User: The target is DNA polymerase V from Enterobacteriaceae, possibly a single domain: MPRYDDKITAFHKSVTREPSGRKVVRTRDFVRNLAELNHHLSLAEANRWVRTYARTYRDASTSEGEDRIWFQFNPNGGI
The starting antibody Fv is: VH: EVQLVESGGGLVQPGGSLRLSCAASGFPLPLVEMHWVRQAPGQGLEWVAYINPVTFWESYADSVKGRFTISADTSKNTAYLQMNSLRAEDTAVYYCARSELDEDDEDRDTRLDYWGQGTLVTVSS VL: DIQMTQSPSSLSASVGDRVTITCRASQSYKNDLAWYQQKPGKAPKLLIYSASTLQSGVPSRFSGSRSGTDFTLTISSLQPEDFATYYCQQGRDDSPRLTFGQGTKVEIK

A model of the two together, with the target as the first chain:
């Protein structure tokens, strides 16, 4: 469905990289990119989507709140 | 109706290459994670590869790492297995299988709830 | 990697028998273990997931249980359609890697 294509597009647009090459998504950036594609999710709704579908990412936030920092976790040392 | 259909199997010489396809219907790929599992003639099941079609993160069995590449094209609702530097021991029926992702499933276990019919790959001189 | 030791490798049984098949994992994890049935020439079919949860459409004569690192598949009263090969499969929360047991062939006695 077009709906999933938009959310995947917004998610990938939100990816940034640390100097190490590690991929990072911040929830507020994902919500902003979703809204640009007419998907108006709360921070909580965006976080649930990430937890469910972008399952290789882990919440590594060091502060409270719903604006989370998601890192792509790689237990095997690959990409 | 959920369906997975593998194709692309056949006879290939050692050192050759082959690309398998896994066409999915009845669900969009982003709702699942995809696996390849193989079974050599008369043998048990061996896990081969994994991809998350949302993040495109991949994982491989040690026996195929560096030679096989899993990929997914969500616009075609299809997963692939590119097999290079094939060896006789790669001879097997190759299955694709899905593990459904459910927002209501708090346990987040892995279960391969639908499998394709399999495609035979024979690596022989 | 986790090693799965499945036993027995084969067994002979009659219709109506109670059958048990065991998988032992090298490490203790949560209930992230599945059981599959495979008939000749067919793809595997999911029976049990999360150690003891019955997949939709699977007859209630199939059950799964766990004690520590030992997982058991039980068929309470074997039926003609249950003669097949059974596999356990371990998954993990921290890795997408899967490990299958060696299989147990259930044959007509």
């Amino acid at each position: 469905m077009p709906r999933y294509d938009d959310k995947i597009t917004a998610f990938h647009k939100s990816v940034t990289r640390e100097p190490s090459g590690r991929k990072v998504v911040r929830t507020r950036d994902f919500v902003r990119n979703l809204a640009e594609l007419n998907h108006h999710l709360s921070l909580a709704e965006a976080n649930r989507w990430v937890r469910t579908y972008a399952r290789t990412y882990r919440d590594a936030s060091t502060s409270e709140g719903e604006d989370r920092i998601w890192f792509q976790f790689n237990p095997n040392g690959g990409i | 109706e959920v369906q997975l259909v593998e194709s692309g199997g056949g006879l290939v010489q050692p050192g050759g290459s082959l690309r398998l396809s896994c066409a999915a219907s009845g669900f969009p790929l982003p709702l699942v994670e995809m696996h390849w599992v193989r079974q050599a003639p008369g043998q048990g099941l061996e896990w081969v590869a994994y991809i998350n079609p949302v993040t495109f993160w991949e994982s491989y069995a040690d026996s195929v790492k560096g030679r096989f590449t899993i990929s997914a094209d969500t616009s075609k609702n299809t997963a692939y297995l590119q097999m290079n530097s094939l060896r006789a021991e790669d001879t097997a029926v190759y299955y694709c299988a899905r593990s459904e992702l459910d927002e209501d499933d708090e346990d987040r276990d892995t279960r391969l709830d639908y499998w394709g019919q399999g495609t035979l790959v024979t690596v022989s001189s | 990697d986790i090693q799965m030791t499945q036993s027995p490798s084969s067994l002979s049984a009659s219709v109506g028998d109670r059958v048990t098949i065991t998988c032992r994992a090298s490490q203790s994890y949560k209930n992230d273990l599945a059981w599959y049935q495979q008939k000749p020439g067919k793809a595997p079919k999911l029976l049990i997931y999360s150690a003891s949860t019955l997949q939709s459409g699977v007859p209630s004569r199939f059950s799964g249980s766990r004690s520590g690192t030992d997982f058991t598949l039980t068929i309470s009263s074997l039926q003609p359609e249950d003669f097949a090969t059974y596999y356990c499969q371990q998954g993990r929360d921290d890795s997408p890697r899967l490990t299958f047991g060696q299989g147990t062939k259930v044959e007509i006695k």
What is the site like?

Reply: It combines helical residues, including Tyr4, Ile8, Arg48 and Tyr53, with loops around Arg55 and Pro75. All structures and outcomes here are computed predictions about the interface, not measurements. Antibody residues carry H: or L: for heavy or light chain, numbered sequentially along each; target residues have no prefix.

User: What do H:P30M and H:T55Q do?

Reply: The design is predicted to bind far worse than the start. Originally, H:Pro30 in CDR-H1 rests against Tyr4 and Ile8, while H:Thr55 in CDR-H2 touches Ala54 and Tyr57 and hydrogen-bonds to Thr56. Longer side chains may not fit, but no reliable pose emerges to show this.

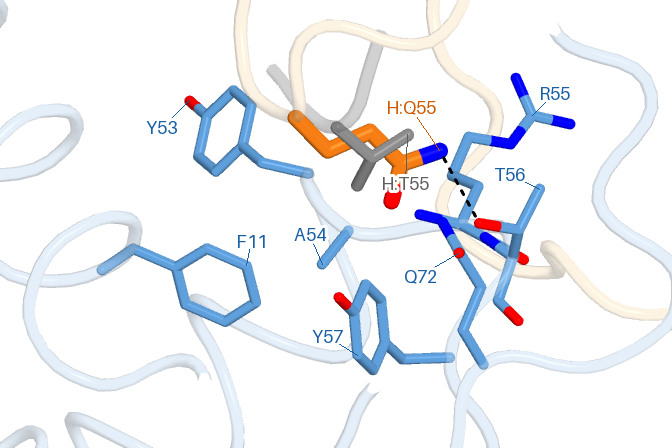
H:T55Q near Ala54, Thr56 and Tyr57, with the old side chain gray, the new one orange and target residues blue. Dashes in these pictures mark polar contacts in a single prediction; some don't hold up in repeat predictions, and the text doesn't count them.

User: How about H:W57Q with H:E103V?

Reply: The modelled interface deteriorates sharply, leaving the antibody's placement uncertain. H:Trp57 covers Thr56, Gln72, Asn74, Pro75 and Ile79, and H:Glu103 in CDR-H3 lies against Arg48, Thr52 and Tyr53. Both replacements offer less surface for packing.

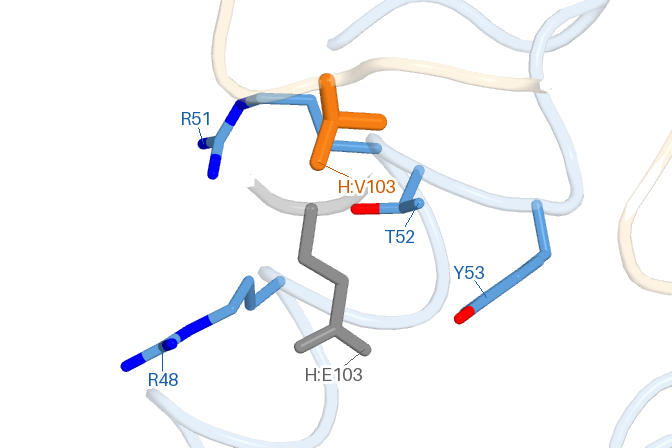
H:E103V overlaid on the starting pose, beside Arg48, Thr52 and Tyr53.

User: And H:L31W with H:T55Q?

Reply: This pair is computed to be strongly unfavorable. H:Leu31 nestles against Tyr4 and Tyr53, where tryptophan may be too bulky, and glutamine may miss threonine's hydrogen bond. The new contacts are unresolved.

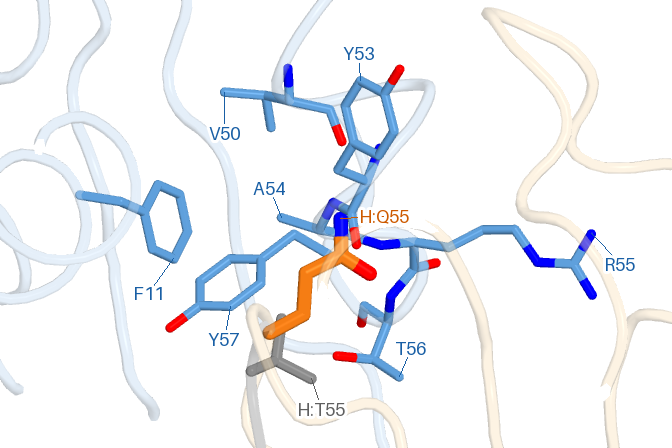
H:T55Q superimposed on the starting pose, near Ala54, Thr56 and Tyr57.

User: What happens with H:P30S and H:W57F?

Reply: The predicted effect is strongly negative, with no dependable pose. Serine lacks proline's rigid, nonpolar ring. Phenylalanine stays aromatic but cannot reproduce tryptophan's hydrogen bond to the Ile79 backbone.

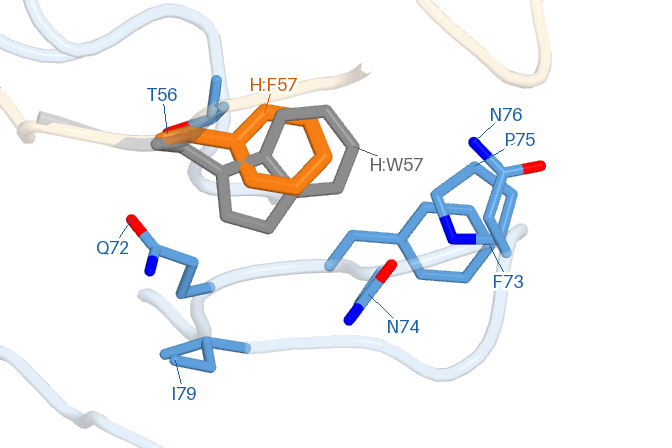
H:W57F laid onto the starting pose, with Thr56, Pro75 and Ile79.

User: What about H:R108Y plus L:D93W?

Reply: The calculation disfavors it. H:Arg108 and L:Asp93 use their backbones to hydrogen-bond to Arg55 and Arg58, respectively. Large aromatics could displace those loop backbones, although the mutant complex is too uncertain to tell.

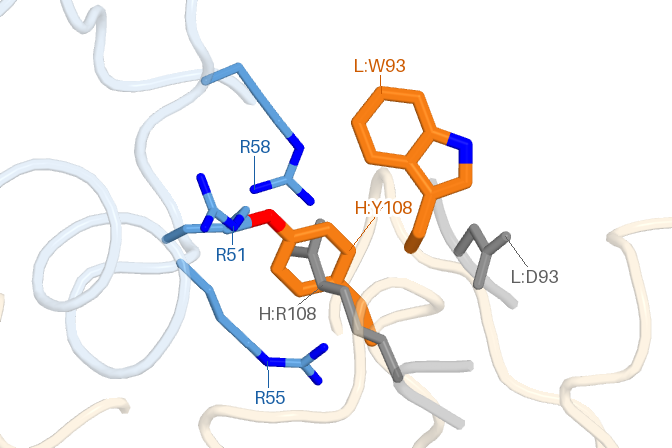
H:R108Y and L:D93W with Arg51, Arg55 and Arg58.

User: Suppose H:Y50F, H:T55N and H:R108V come together?

Reply: Binding is predicted to be much worse. H:Tyr50, which grazes Thr56, loses its hydroxyl, H:Thr55 trades its compact branch for an amide, and H:Arg108 becomes short and nonpolar. Without a trustworthy pose, the cause stays open.

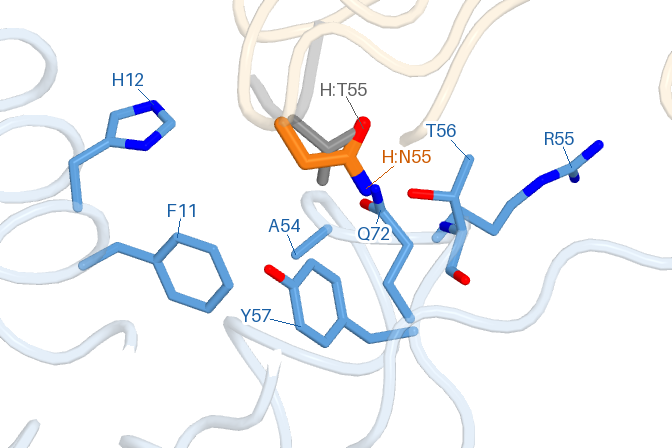
H:T55N overlaid on the starting pose, among Ala54, Thr56 and Tyr57.

User: How do H:P28A, H:N52W and H:E103Q fare?

Reply: They are heavily disfavored by the calculation, and no clear arrangement emerges. H:Pro28 originally touches Tyr4, and H:Asn52 hydrogen-bonds to the Tyr53 backbone, a close approach that tryptophan might obstruct. Glutamine also removes a negative charge near Arg48.

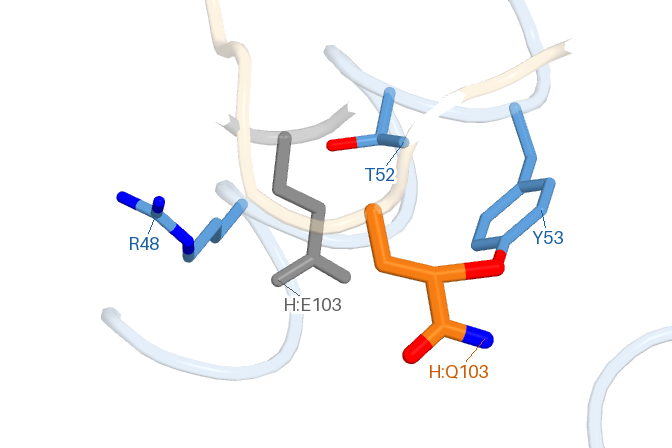
H:E103Q beside Arg48, Thr52 and Tyr53.

User: And H:T55I, H:W57H and H:R108Q?

Reply: This design is predicted to bind worse. Its contacts are uncertain, but isoleucine lacks the hydroxyl that bonds to Thr56, and histidine offers a smaller ring toward Pro75. Any relief from removing a positive charge near Arg55 and Arg58 appears insufficient.

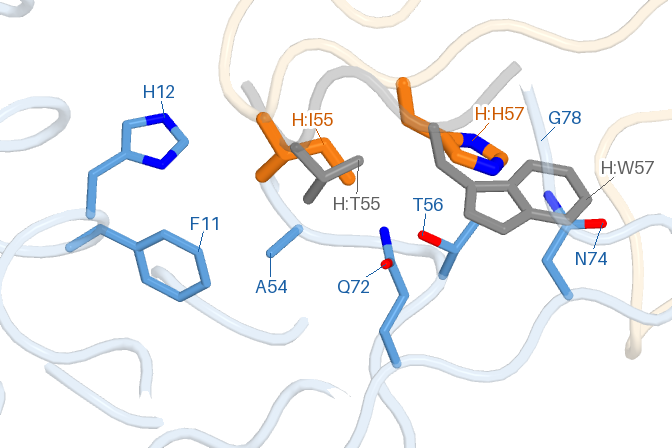
H:T55I and H:W57H near Ala54, Thr56, Gln72 and Asn74.

User: What comes of H:P30G, H:W57G and H:R108Q?

Reply: The modelled interface deteriorates greatly, so the start remains the current lead. The glycines remove rings that meet Ile8 and Pro75 and may loosen both antibody loops, though no credible pose confirms it.

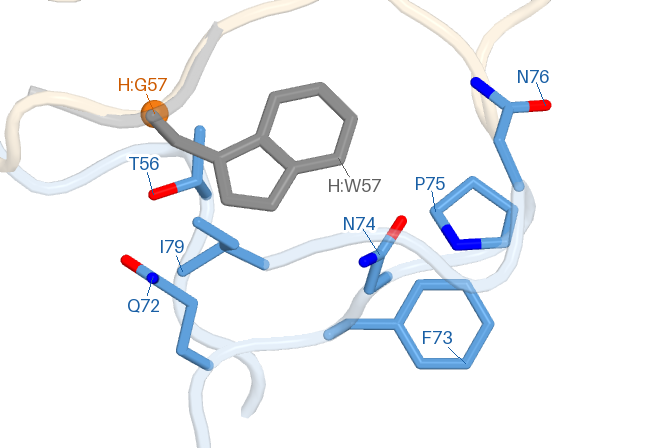
H:W57G placed on the starting pose, facing Thr56, Asn74 and Pro75.

User: What about H:P28S, H:L31P and L:D94N?

Reply: The design is predicted to bind better and becomes the current lead. Heavy positions 28, 30 and 31 lose contact with Tyr4, while H:Pro31 keeps Tyr53. L:Asn94 brushes Arg55 and Arg58, where aspartate brushed Arg58 and Pro75. The antibody repositions, so that H:Thr110 hydrogen-bonds to Arg55 and L:Pro96 meets Pro75. These indirect gains may explain the result, but no single mutation can be credited.

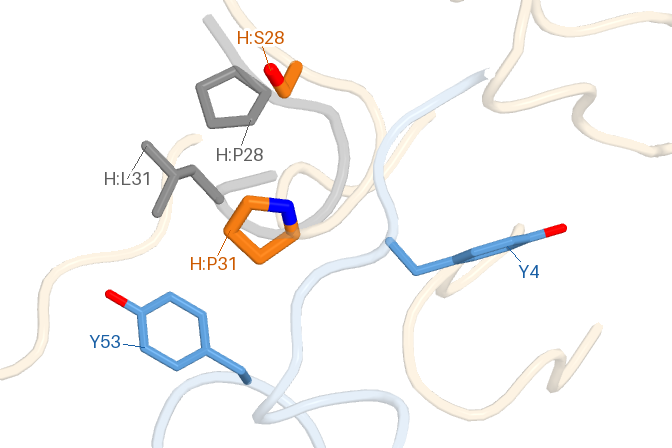
H:L31P and H:P28S with Tyr4 and Tyr53.

User: On that lead, what do H:W57V and L:N94W do?

Reply: The predicted effect is about neutral, and neither is kept. H:Val57 retains Thr56 and Pro75 but gives up Gln72 and Asn74. L:Trp94 gains packing against Phe73 and hydrogen-bonds through its backbone to Arg58, plausibly offsetting the loss.

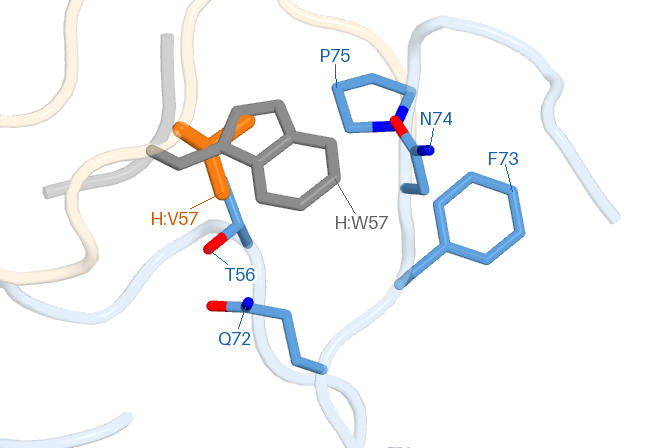
H:W57V near Thr56, Gln72, Asn74 and Pro75.

User: And H:D104N with H:R108D?

Reply: Predicted binding is essentially unchanged, so the current lead stands. H:Asp108 keeps the backbone hydrogen bond to Arg55 and sheds both arginine's charge repulsion and its packing with Arg51, which may cancel out. Neither side chain at heavy position 104 steadily engages the target.

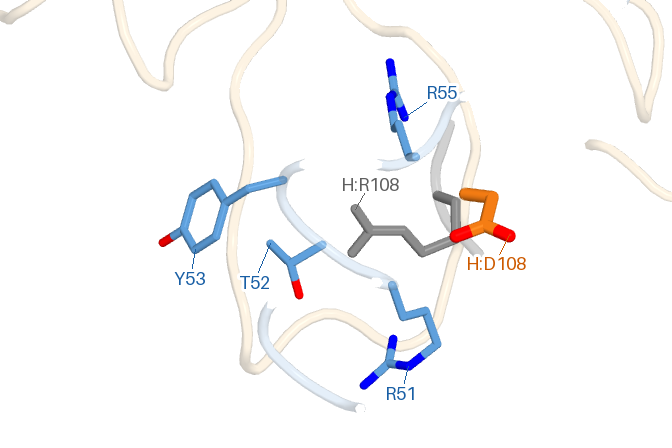
H:R108D beside Arg51 and Arg55.

User: How does H:P31I with H:F56D compare?

Reply: It is computed to be unfavorable. H:Ile31 reaches Tyr4 as well as Tyr53, but H:Asp56 only skims His12, against which phenylalanine packed. The antibody also shifts, and H:Thr110 loses its bond to Arg55. These losses seem to outweigh the added contact.

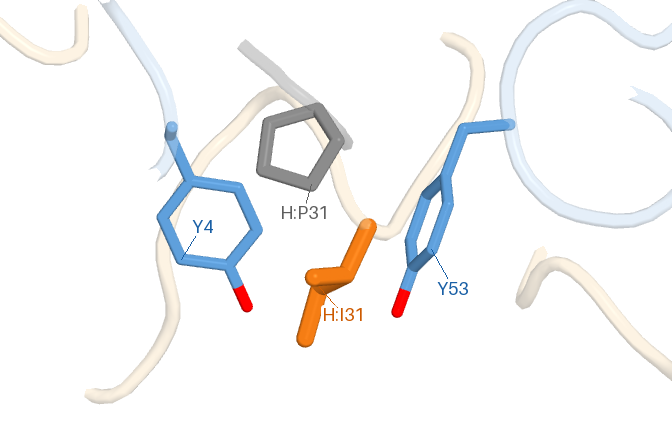
H:P31I with Tyr4 and Tyr53.

User: What of H:T55Y and H:S59Q?

Reply: The pair is predicted to bind far worse and cannot be placed reliably. Tyrosine may overfill threonine's niche by Ala54 and Tyr57, though lengthening H:Ser59, which lightly touches Asn76, could also matter.

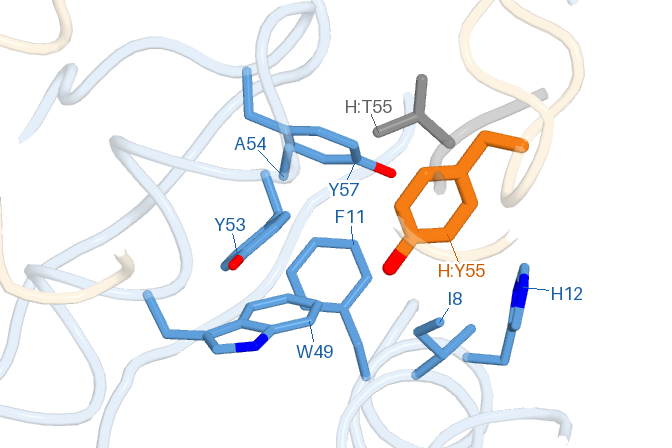
H:T55Y among Phe11, His12, Ala54 and Tyr57.

User: What do H:W57A and L:P96F give?

Reply: The modelled interface improves, making this the current lead. H:Ala57 keeps only Thr56, while L:Phe96 in CDR-L3 extends proline's contact with Pro75 to Arg55 and Thr56. Elsewhere, Arg48 gains a hydrogen bond from the H:Glu103 backbone and a salt bridge with H:Asp104. Both designs that tolerate losing H:Trp57 add an aromatic to CDR-L3, suggesting that the light chain can take over some packing.

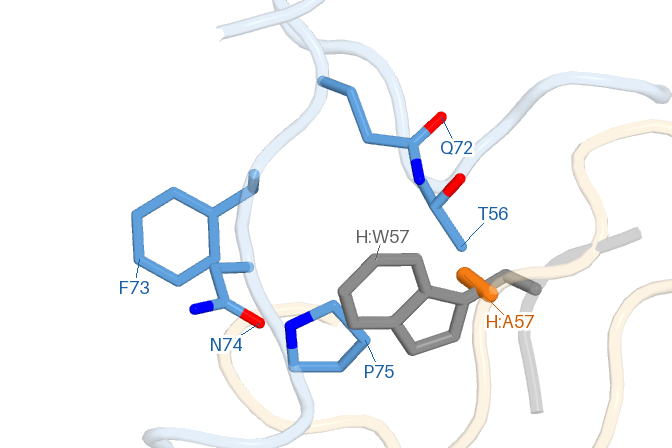
H:W57A facing Thr56, Gln72, Asn74 and Pro75.

User: And H:S99N with L:S95T?

Reply: This is favored by the calculation and carried forward. H:Asn99 just reaches Arg55, where serine had no steady contact, and L:Thr95 grazes Pro75 as serine did. Those contacts explain little. The benefit may be indirect, as the H:Tyr60 backbone now hydrogen-bonds to Asn76 and H:Glu106 settles against Arg48.

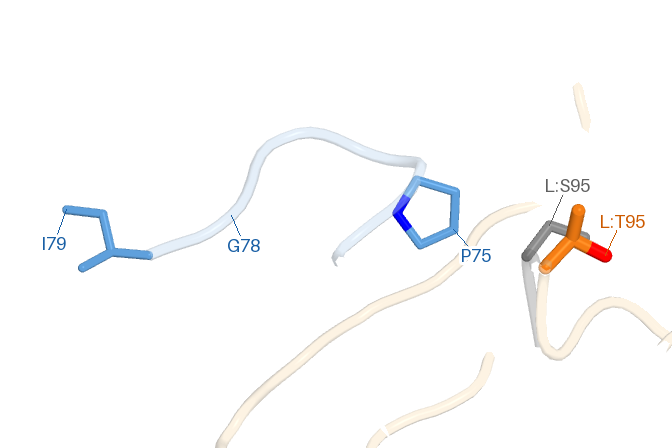
L:S95T near Pro75, Gly78 and Ile79.

User: Which design is best overall?

Reply: The current lead, carrying H:P28S, H:L31P, H:W57A, H:S99N, L:D94N, L:S95T and L:P96F. It is predicted to bind far better than the start, with a confidently modelled interface.
Its sequence is: VH: EVQLVESGGGLVQPGGSLRLSCAASGFSLPPVEMHWVRQAPGQGLEWVAYINPVTFAESYADSVKGRFTISADTSKNTAYLQMNSLRAEDTAVYYCARNELDEDDEDRDTRLDYWGQGTLVTVSS VL: DIQMTQSPSSLSASVGDRVTITCRASQSYKNDLAWYQQKPGKAPKLLIYSASTLQSGVPSRFSGSRSGTDFTLTISSLQPEDFATYYCQQGRDNTFRLTFGQGTKVEIK

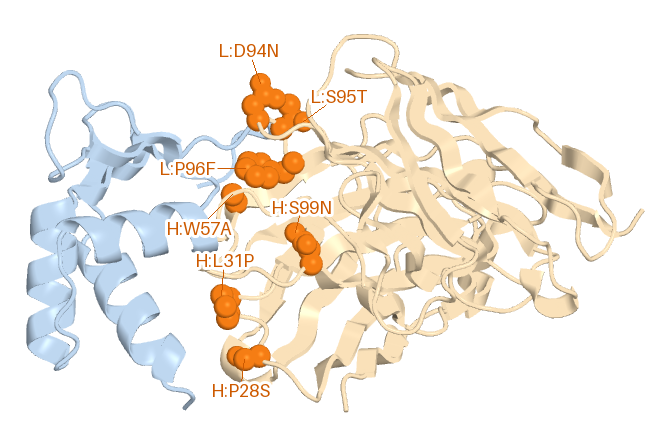
The whole final complex, with the target pale blue, the antibody pale orange and side chains that differ from the start as orange spheres.

User: What does this target want from a binder?

Reply: The predictions favor compact nonpolar side chains against the helices: H:Pro30, H:Pro31, H:Val54 and H:Leu101 together cover Tyr4, Ile8, Trp49 and Tyr53. The target's arginines suit acidic and polar partners, with H:Glu33 and H:Thr110 holding Arg55, and H:Glu106 forming salt bridges with Arg48 and Arg51. Small polar residues supply hydrogen bonds: H:Asn52 to the Tyr53 backbone, H:Thr55 to Thr56 and H:Ser59 to Asn76. Over Arg55 and Thr56, aromatic L:Phe96 is favored in combination with small H:Ala57.

The predictions argue against replacing H:Thr55 with anything larger, removing H:Trp57 without new packing nearby, or swapping H:Phe56 for an acid. Because these mutations always come with others, each warning is an inference.